Client: This site on CB1 cannabinoid receptor-interacting protein 1, from Caenogastropoda, mixes greasy strand residues with charged and polar neighbours. How can a helical minibinder cover the first while accommodating the second?

Target: MDERLKIRVSVQQWPTKNPVYFKPDGRRFSYPDTLKLRADSAYLVQTLISPGRTLTAMQIRGQTLLLSRLKAGLRHGDSVQYSAIWTTTGYEVNKKGTRTLLPIVLELKGENIVLAMVQCKIYPGEGSGGHWQWGQPLRAIELECSAASDGSYIDVLRQSLTGRRMF

Starting binder: VEELERRYRDLLDEFRRAVKDLIARSKREGFSREAFRAKLSAISRDYGGRFDALNEEIARARE

Backbone model:
């Protein structure tokens, strides 16, 4: 029986909880979709793990996040959720035509490591009316992972950015 | 452009190997959780910079 681990990472502006946006970039860059972020800004990062596994550490581009565990669900549809504040303090604003790649590292109980790369564009942290608000509002970064086989490294089989439904 | 994409894939494999090697070393040498995470953070920052530089080359080549 092949049981897949599913991890959803949502990112919202903090403390407003306004959406973060993404856009398709086709084949211009290493990844087809680009997450839009601002420098010198704070984000609420929520991580949902299904079926439930303990998340013992999380890093984004080398920044270790301070995790807070949210209440786990019941056995039917069991999952575990964590939240953290992530900051882009000191990130360089992307020059025209460039993108930044963010390594996201998740350490699950048992020293199992999940590694994903997320393509983004960093916008200025000040000012209004920027393109960082254009595109599709992010629901989550979706990771479909294999079951841990050797207890040290978990393969990410599929990665995508999903948008919030619009009516 | 194709050469740069191959270099990207090779760099990604290199990063994955560095993480796997760190995990193996941690189990063998018994790193504290803090020591492991500090070393992992350093690896992530180093490769993040390398990825950014290569991605800029890819973007220029596709202009």

Consultant: All structures and effects here come from computation, not experiment. Each variant carries binder mutations and is compared with the template, the best design so far.

Client: What do Phe36Ile and Asp52Trp do to affinity?

Consultant: Predicted affinity falls sharply. Ile36 loses phenylalanine's packing on target Ile113. Trp52 reaches target Glu92 but gives up a salt bridge to Arg61 and a hydrogen bond to the Leu101 backbone. Either loss could matter.

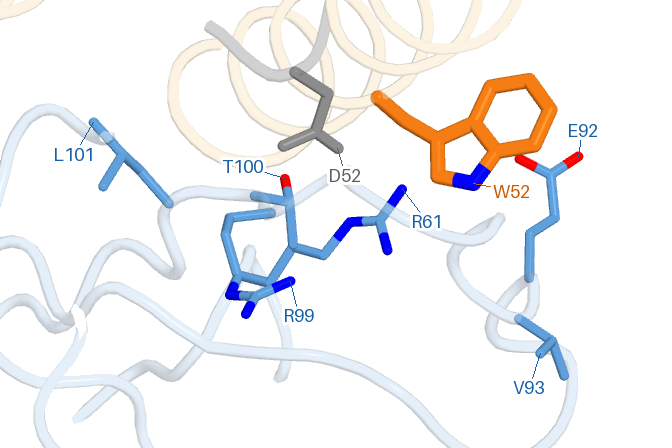
Asp52Trp near target Arg61, Glu92 and Leu101, with the old side chain gray, the new orange and target residues blue. Each close-up shows one of several predicted models, with close polar atoms joined by dashes; a bond that most other predictions lack is treated as absent in the text.

Client: Do Leu40Arg and Ala59Gln weaken binding?

Consultant: Yes, greatly, in the prediction, and no reliable pose emerges. Leu40 packs on target Val105 and Ala59 on target Phe29; longer, polar replacements may not fit those spots.

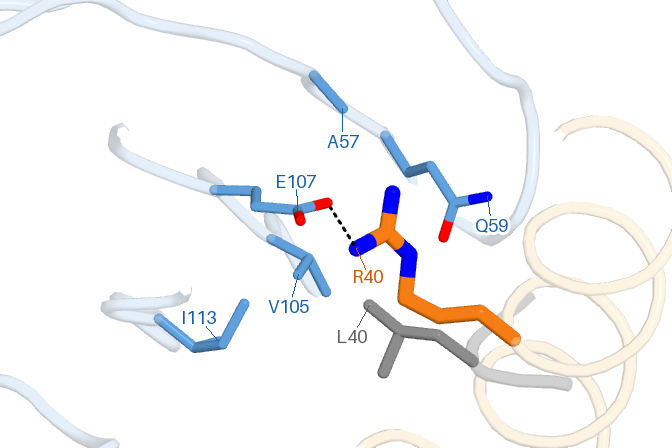
Leu40Arg near target Gln59 and Val105.

Client: Do Lys27Glu and Arg37Asn strengthen the hold?

Consultant: No, predicted binding is far weaker, with no trustworthy placement. Asparagine cannot reproduce Arg37's salt bridge to target Glu107, and Glu27 might bring negative charge near target Glu111. Neither cause is isolated.

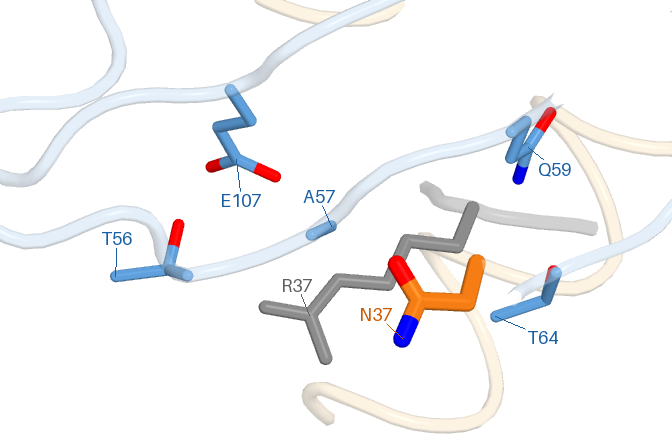
Arg37Asn near target Ala57, Gln59 and Glu107.

Client: Do Phe15Met and Leu40Phe tighten or loosen the modelled complex?

Consultant: They loosen it severely, leaving the pose uncertain. The template's Phe15 covers target Pro103, Leu115 and Met117, while Leu40 meets Val105. Both hydrophobic contacts change shape at once, so I cannot separate them.

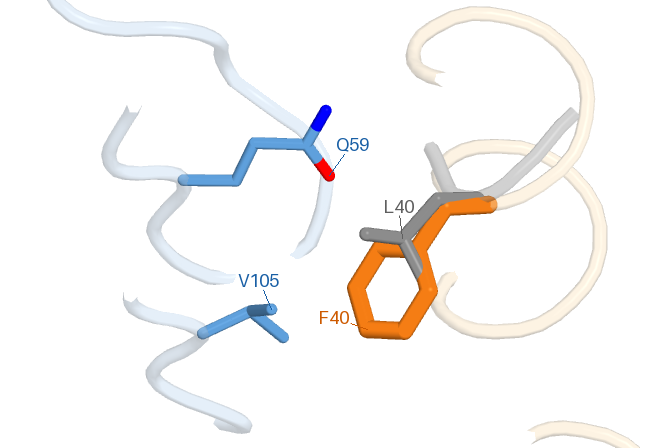
Leu40Phe near target Gln59 and Val105, with the variant laid onto the template's pose.

Client: Do Arg45Trp and Asp52His weaken or strengthen the grip?

Consultant: Neither; the predicted grip is essentially unchanged. His52 trades the salt bridge to target Arg61 for packing on Glu92 and Asn94. Trp45 packs on Arg61, which the old arginine only grazes, and may compensate. The starting design remains the template.

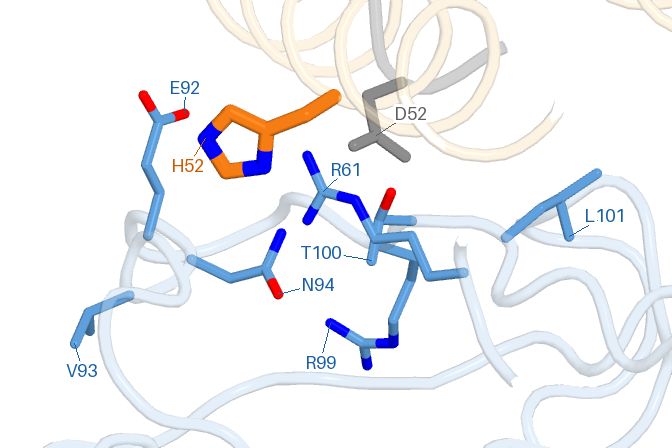
Asp52His near target Arg61, Glu92 and Asn94.

Client: Evaluate Leu12Phe with Leu40Phe.

Consultant: Predicted affinity drops steeply, without a dependable pose. Leu12 only brushes target Tyr31 and Met117. Both variants containing Phe40 fare badly, suggesting too little room for a ring beside target Val105.

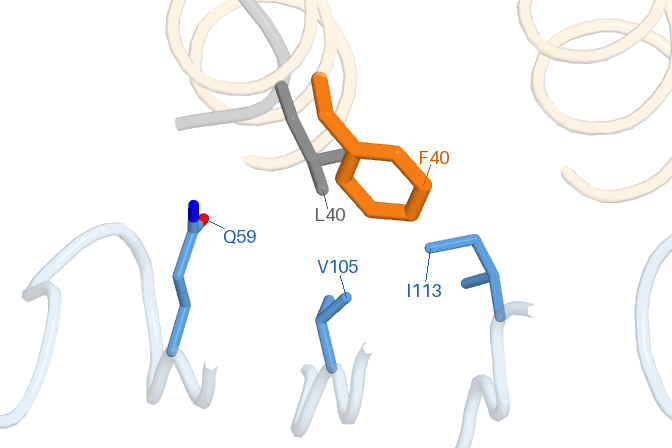
Leu40Phe near target Gln59, Val105 and Ile113.

Client: Do Arg45Glu and Glu56Ser weaken binding?

Consultant: No, modelled binding looks unaffected. Position 45 stays at the fringe of target Arg61 and Gly62 despite the charge reversal, and Ser56 loses most contact with target Thr98. Both positions seem tolerant.

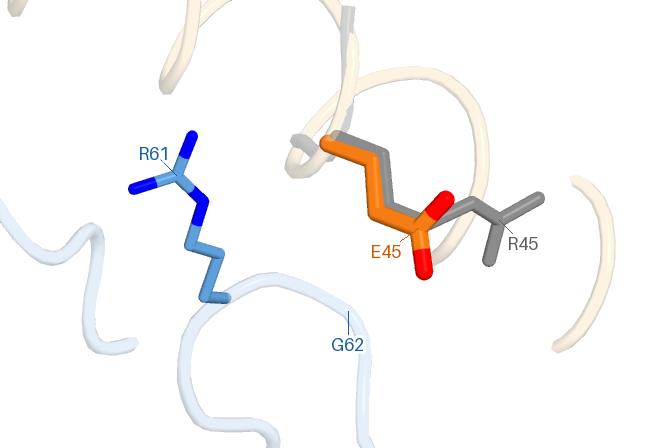
Arg45Glu near target Arg61 and Gly62.

Client: Do Arg37His and Gly48Ala strengthen the hold?

Consultant: Yes, predicted binding strengthens, and this becomes the template. His37 still packs on target Ala57, with a hydrogen bond replacing the salt bridge to Glu107. Ala48 packs on target Arg61 and Pro103, which glycine scarcely reaches. Its methyl plausibly fills a gap and steadies the helix, though the mutations come together.

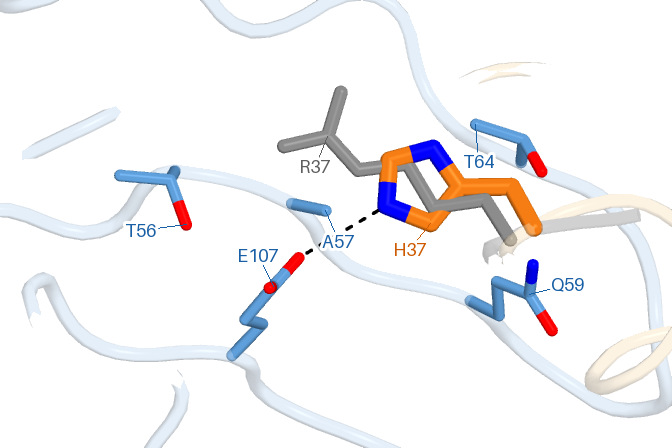
Arg37His near target Ala57, Gln59 and Glu107.

Client: Do His37Arg and Leu40Thr tighten or loosen the complex?

Consultant: They tighten it in the model. Arg37 restores the salt bridge to target Glu107. The smaller Thr40 gives up packing on target Val105 but hydrogen bonds to Gln59, perhaps suiting this polar border. Binder Ser44 also gains packing on target Pro103. The new template carries Thr40 and Ala48.

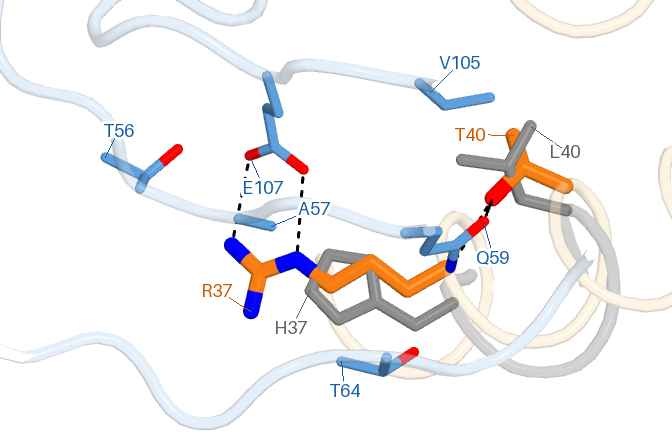
His37Arg and Leu40Thr near target Gln59, Val105 and Glu107.

Client: Which way do Phe15Tyr and Arg62Leu move the grip?

Consultant: They weaken it, by prediction. Tyr15 keeps the packing on target Pro103, Leu115 and Met117, but its hydroxyl may suit that greasy patch poorly. Leu62 removes a like-charge encounter with target Arg28, along with most contact there. Thr40's hydrogen bond also disappears.

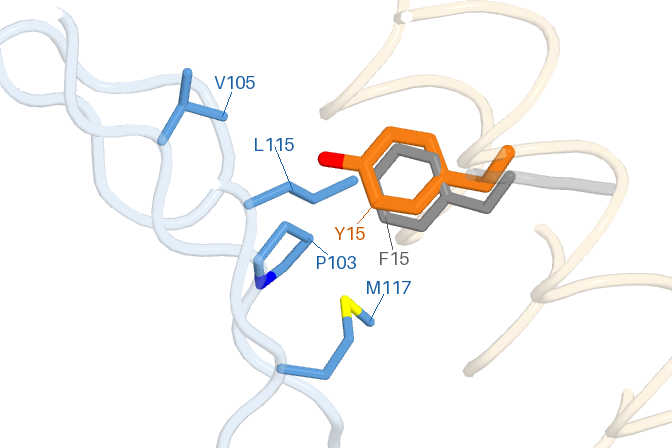
Phe15Tyr near target Pro103, Leu115 and Met117.

Client: How do Arg45Ile and Asp52Gln affect affinity?

Consultant: Predicted affinity decreases. Ile45 cannot make the hydrogen bond that this template's Arg45 offers the target's Gly62 backbone. Gln52 swaps the salt bridge with target Arg61 for a hydrogen bond to Thr100, and Thr40 again loses its bond. These polar losses may add up.

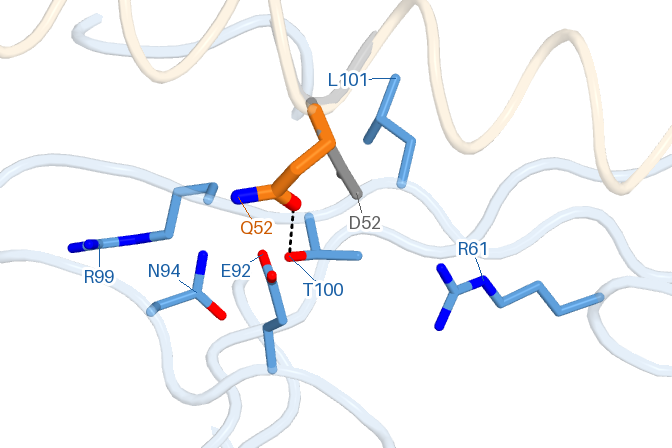
Asp52Gln near target Arg61 and Thr100.

Client: Do Phe15Asp and Phe36Tyr weaken binding?

Consultant: Yes, predicted binding is much weaker, with no credible pose. Burying aspartate against target Pro103, Leu115 and Met117 would be costly, and Tyr36 adds a hydroxyl where phenylalanine meets target Ile113.

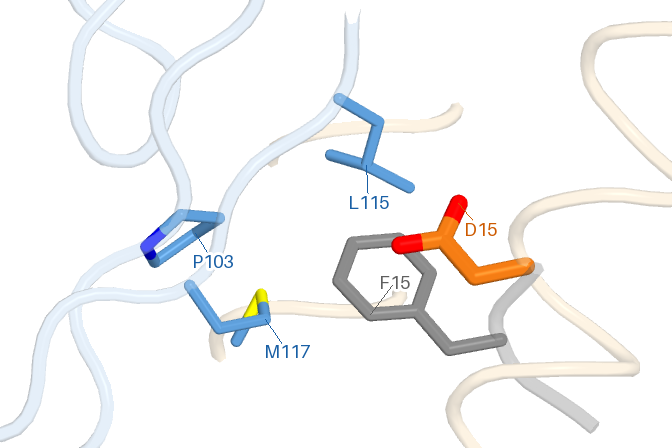
Phe15Asp near target Pro103, Leu115 and Met117.

Client: Do Arg37Phe and Phe51Tyr strengthen the hold?

Consultant: No, computed binding stays roughly level. Phe37 loses the salt bridge but packs on target Ala57, Glu107 and Ile113. Tyr51 keeps contact with target Leu101 and adds a hydrogen bond to Ser30. These gains may offset the lost charge pair.

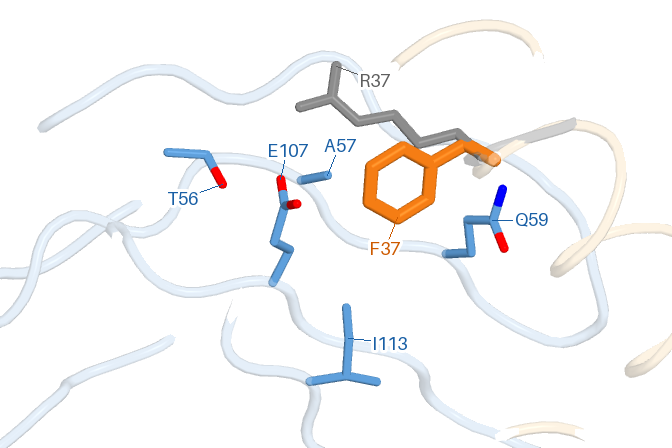
Arg37Phe near target Ala57, Glu107 and Ile113.

Client: Do Phe15Met and Phe51Leu tighten or loosen the modelled complex?

Consultant: They tighten it, and both enter the template. Met15 still covers target Pro103, Leu115 and Met117, and Leu51 still meets Leu101. Slimmer side chains may let the helices settle, since binder Asp52 regains its hydrogen bond to the target's Leu101 backbone and Asn55 gains packing on Arg99. This also points to Phe40 as the earlier problem with Met15.

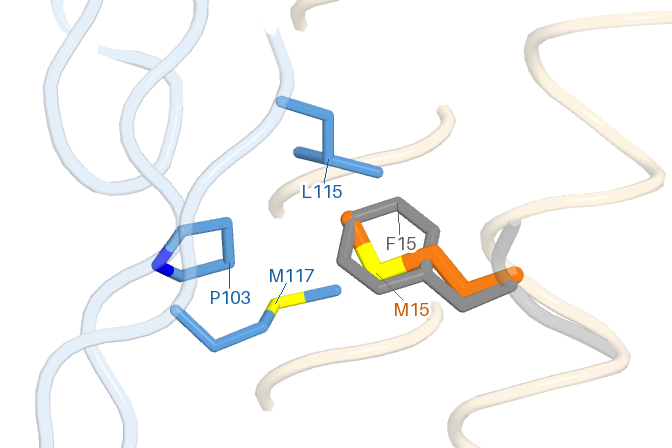
Phe15Met near target Pro103, Leu115 and Met117.

Client: Do Met15Lys and Asn55Ile weaken or strengthen the grip?

Consultant: They weaken the predicted grip drastically, and the pose becomes unreliable. Lysine would put a charge on methionine's hydrophobic patch, while isoleucine cannot keep Asn55's side-chain hydrogen bond to the target's Arg99 backbone.

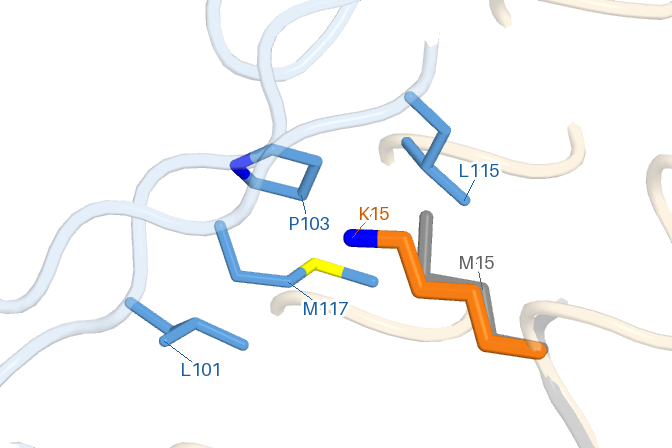
Met15Lys near target Pro103, Leu115 and Met117, with the variant laid onto the template's pose.

Client: Evaluate Leu12Glu with Glu56Gln.

Consultant: There is no discernible effect on predicted affinity. Glu12 leaves target Met117 but hydrogen bonds to Tyr31 and packs on Leu101, while Gln56 loses a salt bridge to target Lys95. Gains and losses may cancel.

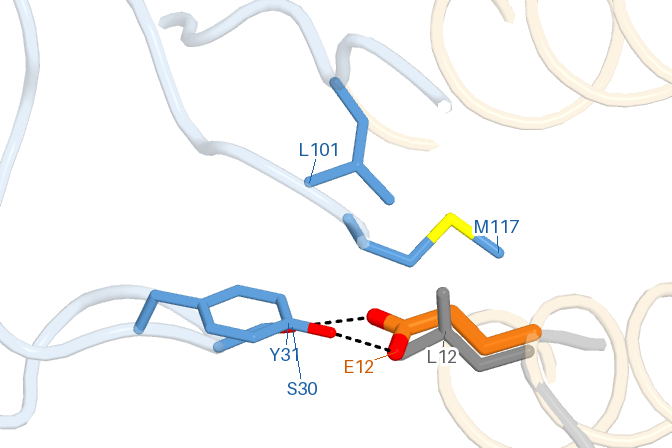
Leu12Glu near target Tyr31, Leu101 and Met117.

Client: Do Met15Phe and Asn55Ser weaken binding?

Consultant: No, predicted binding looks unaffected. Phe15 covers the same target patch as methionine, and Ser55 preserves the hydrogen bond to the target's Arg99 backbone. Either hydrophobic residue seems acceptable at 15. The template keeps Met15 and Asn55.

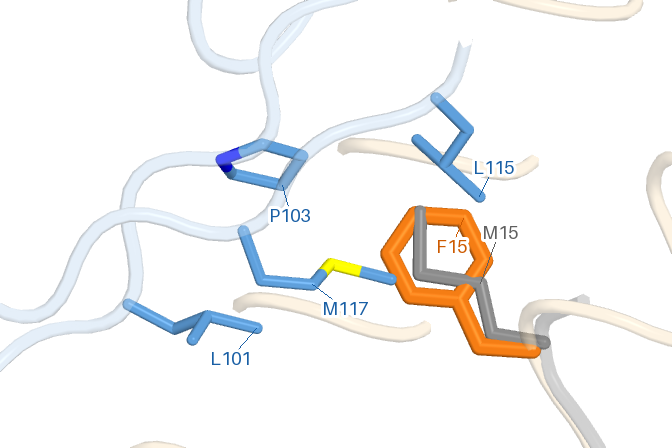
Met15Phe near target Pro103, Leu115 and Met117.

Client: Do Lys27Asn and Thr40His strengthen the hold?

Consultant: No, predicted binding is far weaker, with no convincing pose. Lys27 only skims the target loop from Asp150 to Ser152, whereas Thr40 hydrogen bonds to target Gln59. Crowding at 40 is plausible, but both variants lacking Lys27 also fare badly.

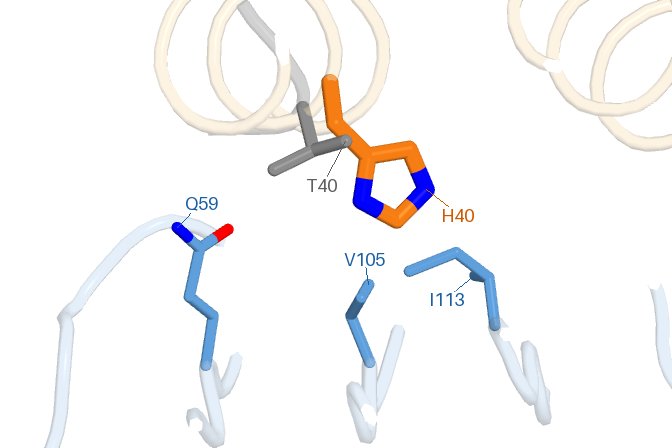
Thr40His near target Gln59, Val105 and Ile113.

Client: Which design comes out best overall?

Consultant: The one carrying Phe15Met, Leu40Thr, Gly48Ala and Phe51Leu. Its predicted binding is far better than the starting design's, and its interface is modelled with confidence.

Final binder: VEELERRYRDLLDEMRRAVKDLIARSKREGFSREAFRAKTSAISRDYAGRLDALNEEIARARE

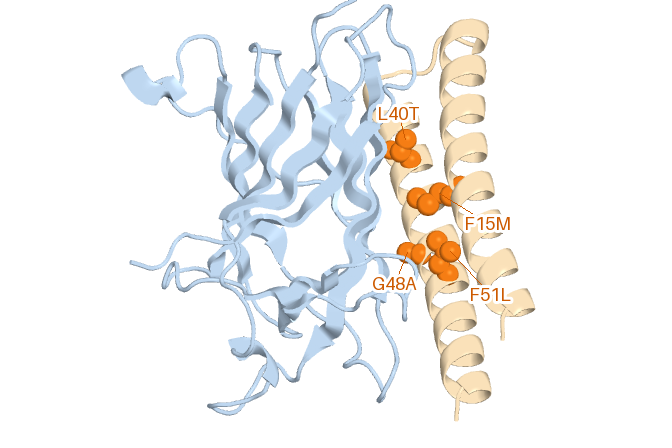
The final complex, with the target pale blue, the binder pale orange and side chains differing from the start as orange spheres.

Client: So what does this target want from a binder?

Consultant: The predictions favor a hydrophobic centre: methionine or phenylalanine at binder position 15 against target Pro103, Leu115 and Met117, Phe36 against Ile113, and Leu51 against Leu101. Binder Val19 and Ile23, never varied, extend the packing to target Tyr153. Small residues suit the second helix, with Thr40 beside target Gln59 and Ala48 over Pro103.

Around that centre, the best design pairs binder Arg37 with target Glu107 and Asp52 with Arg61, although some variants with other contacts there hold level. Asparagine or serine at 55 can bond to the target's Arg99 backbone. The predictions argue against charge at 15 and anything bulkier than leucine at 40, and suggest caution in replacing Phe36 or Lys27. Since mutations come in pairs, each single-position preference remains an inference.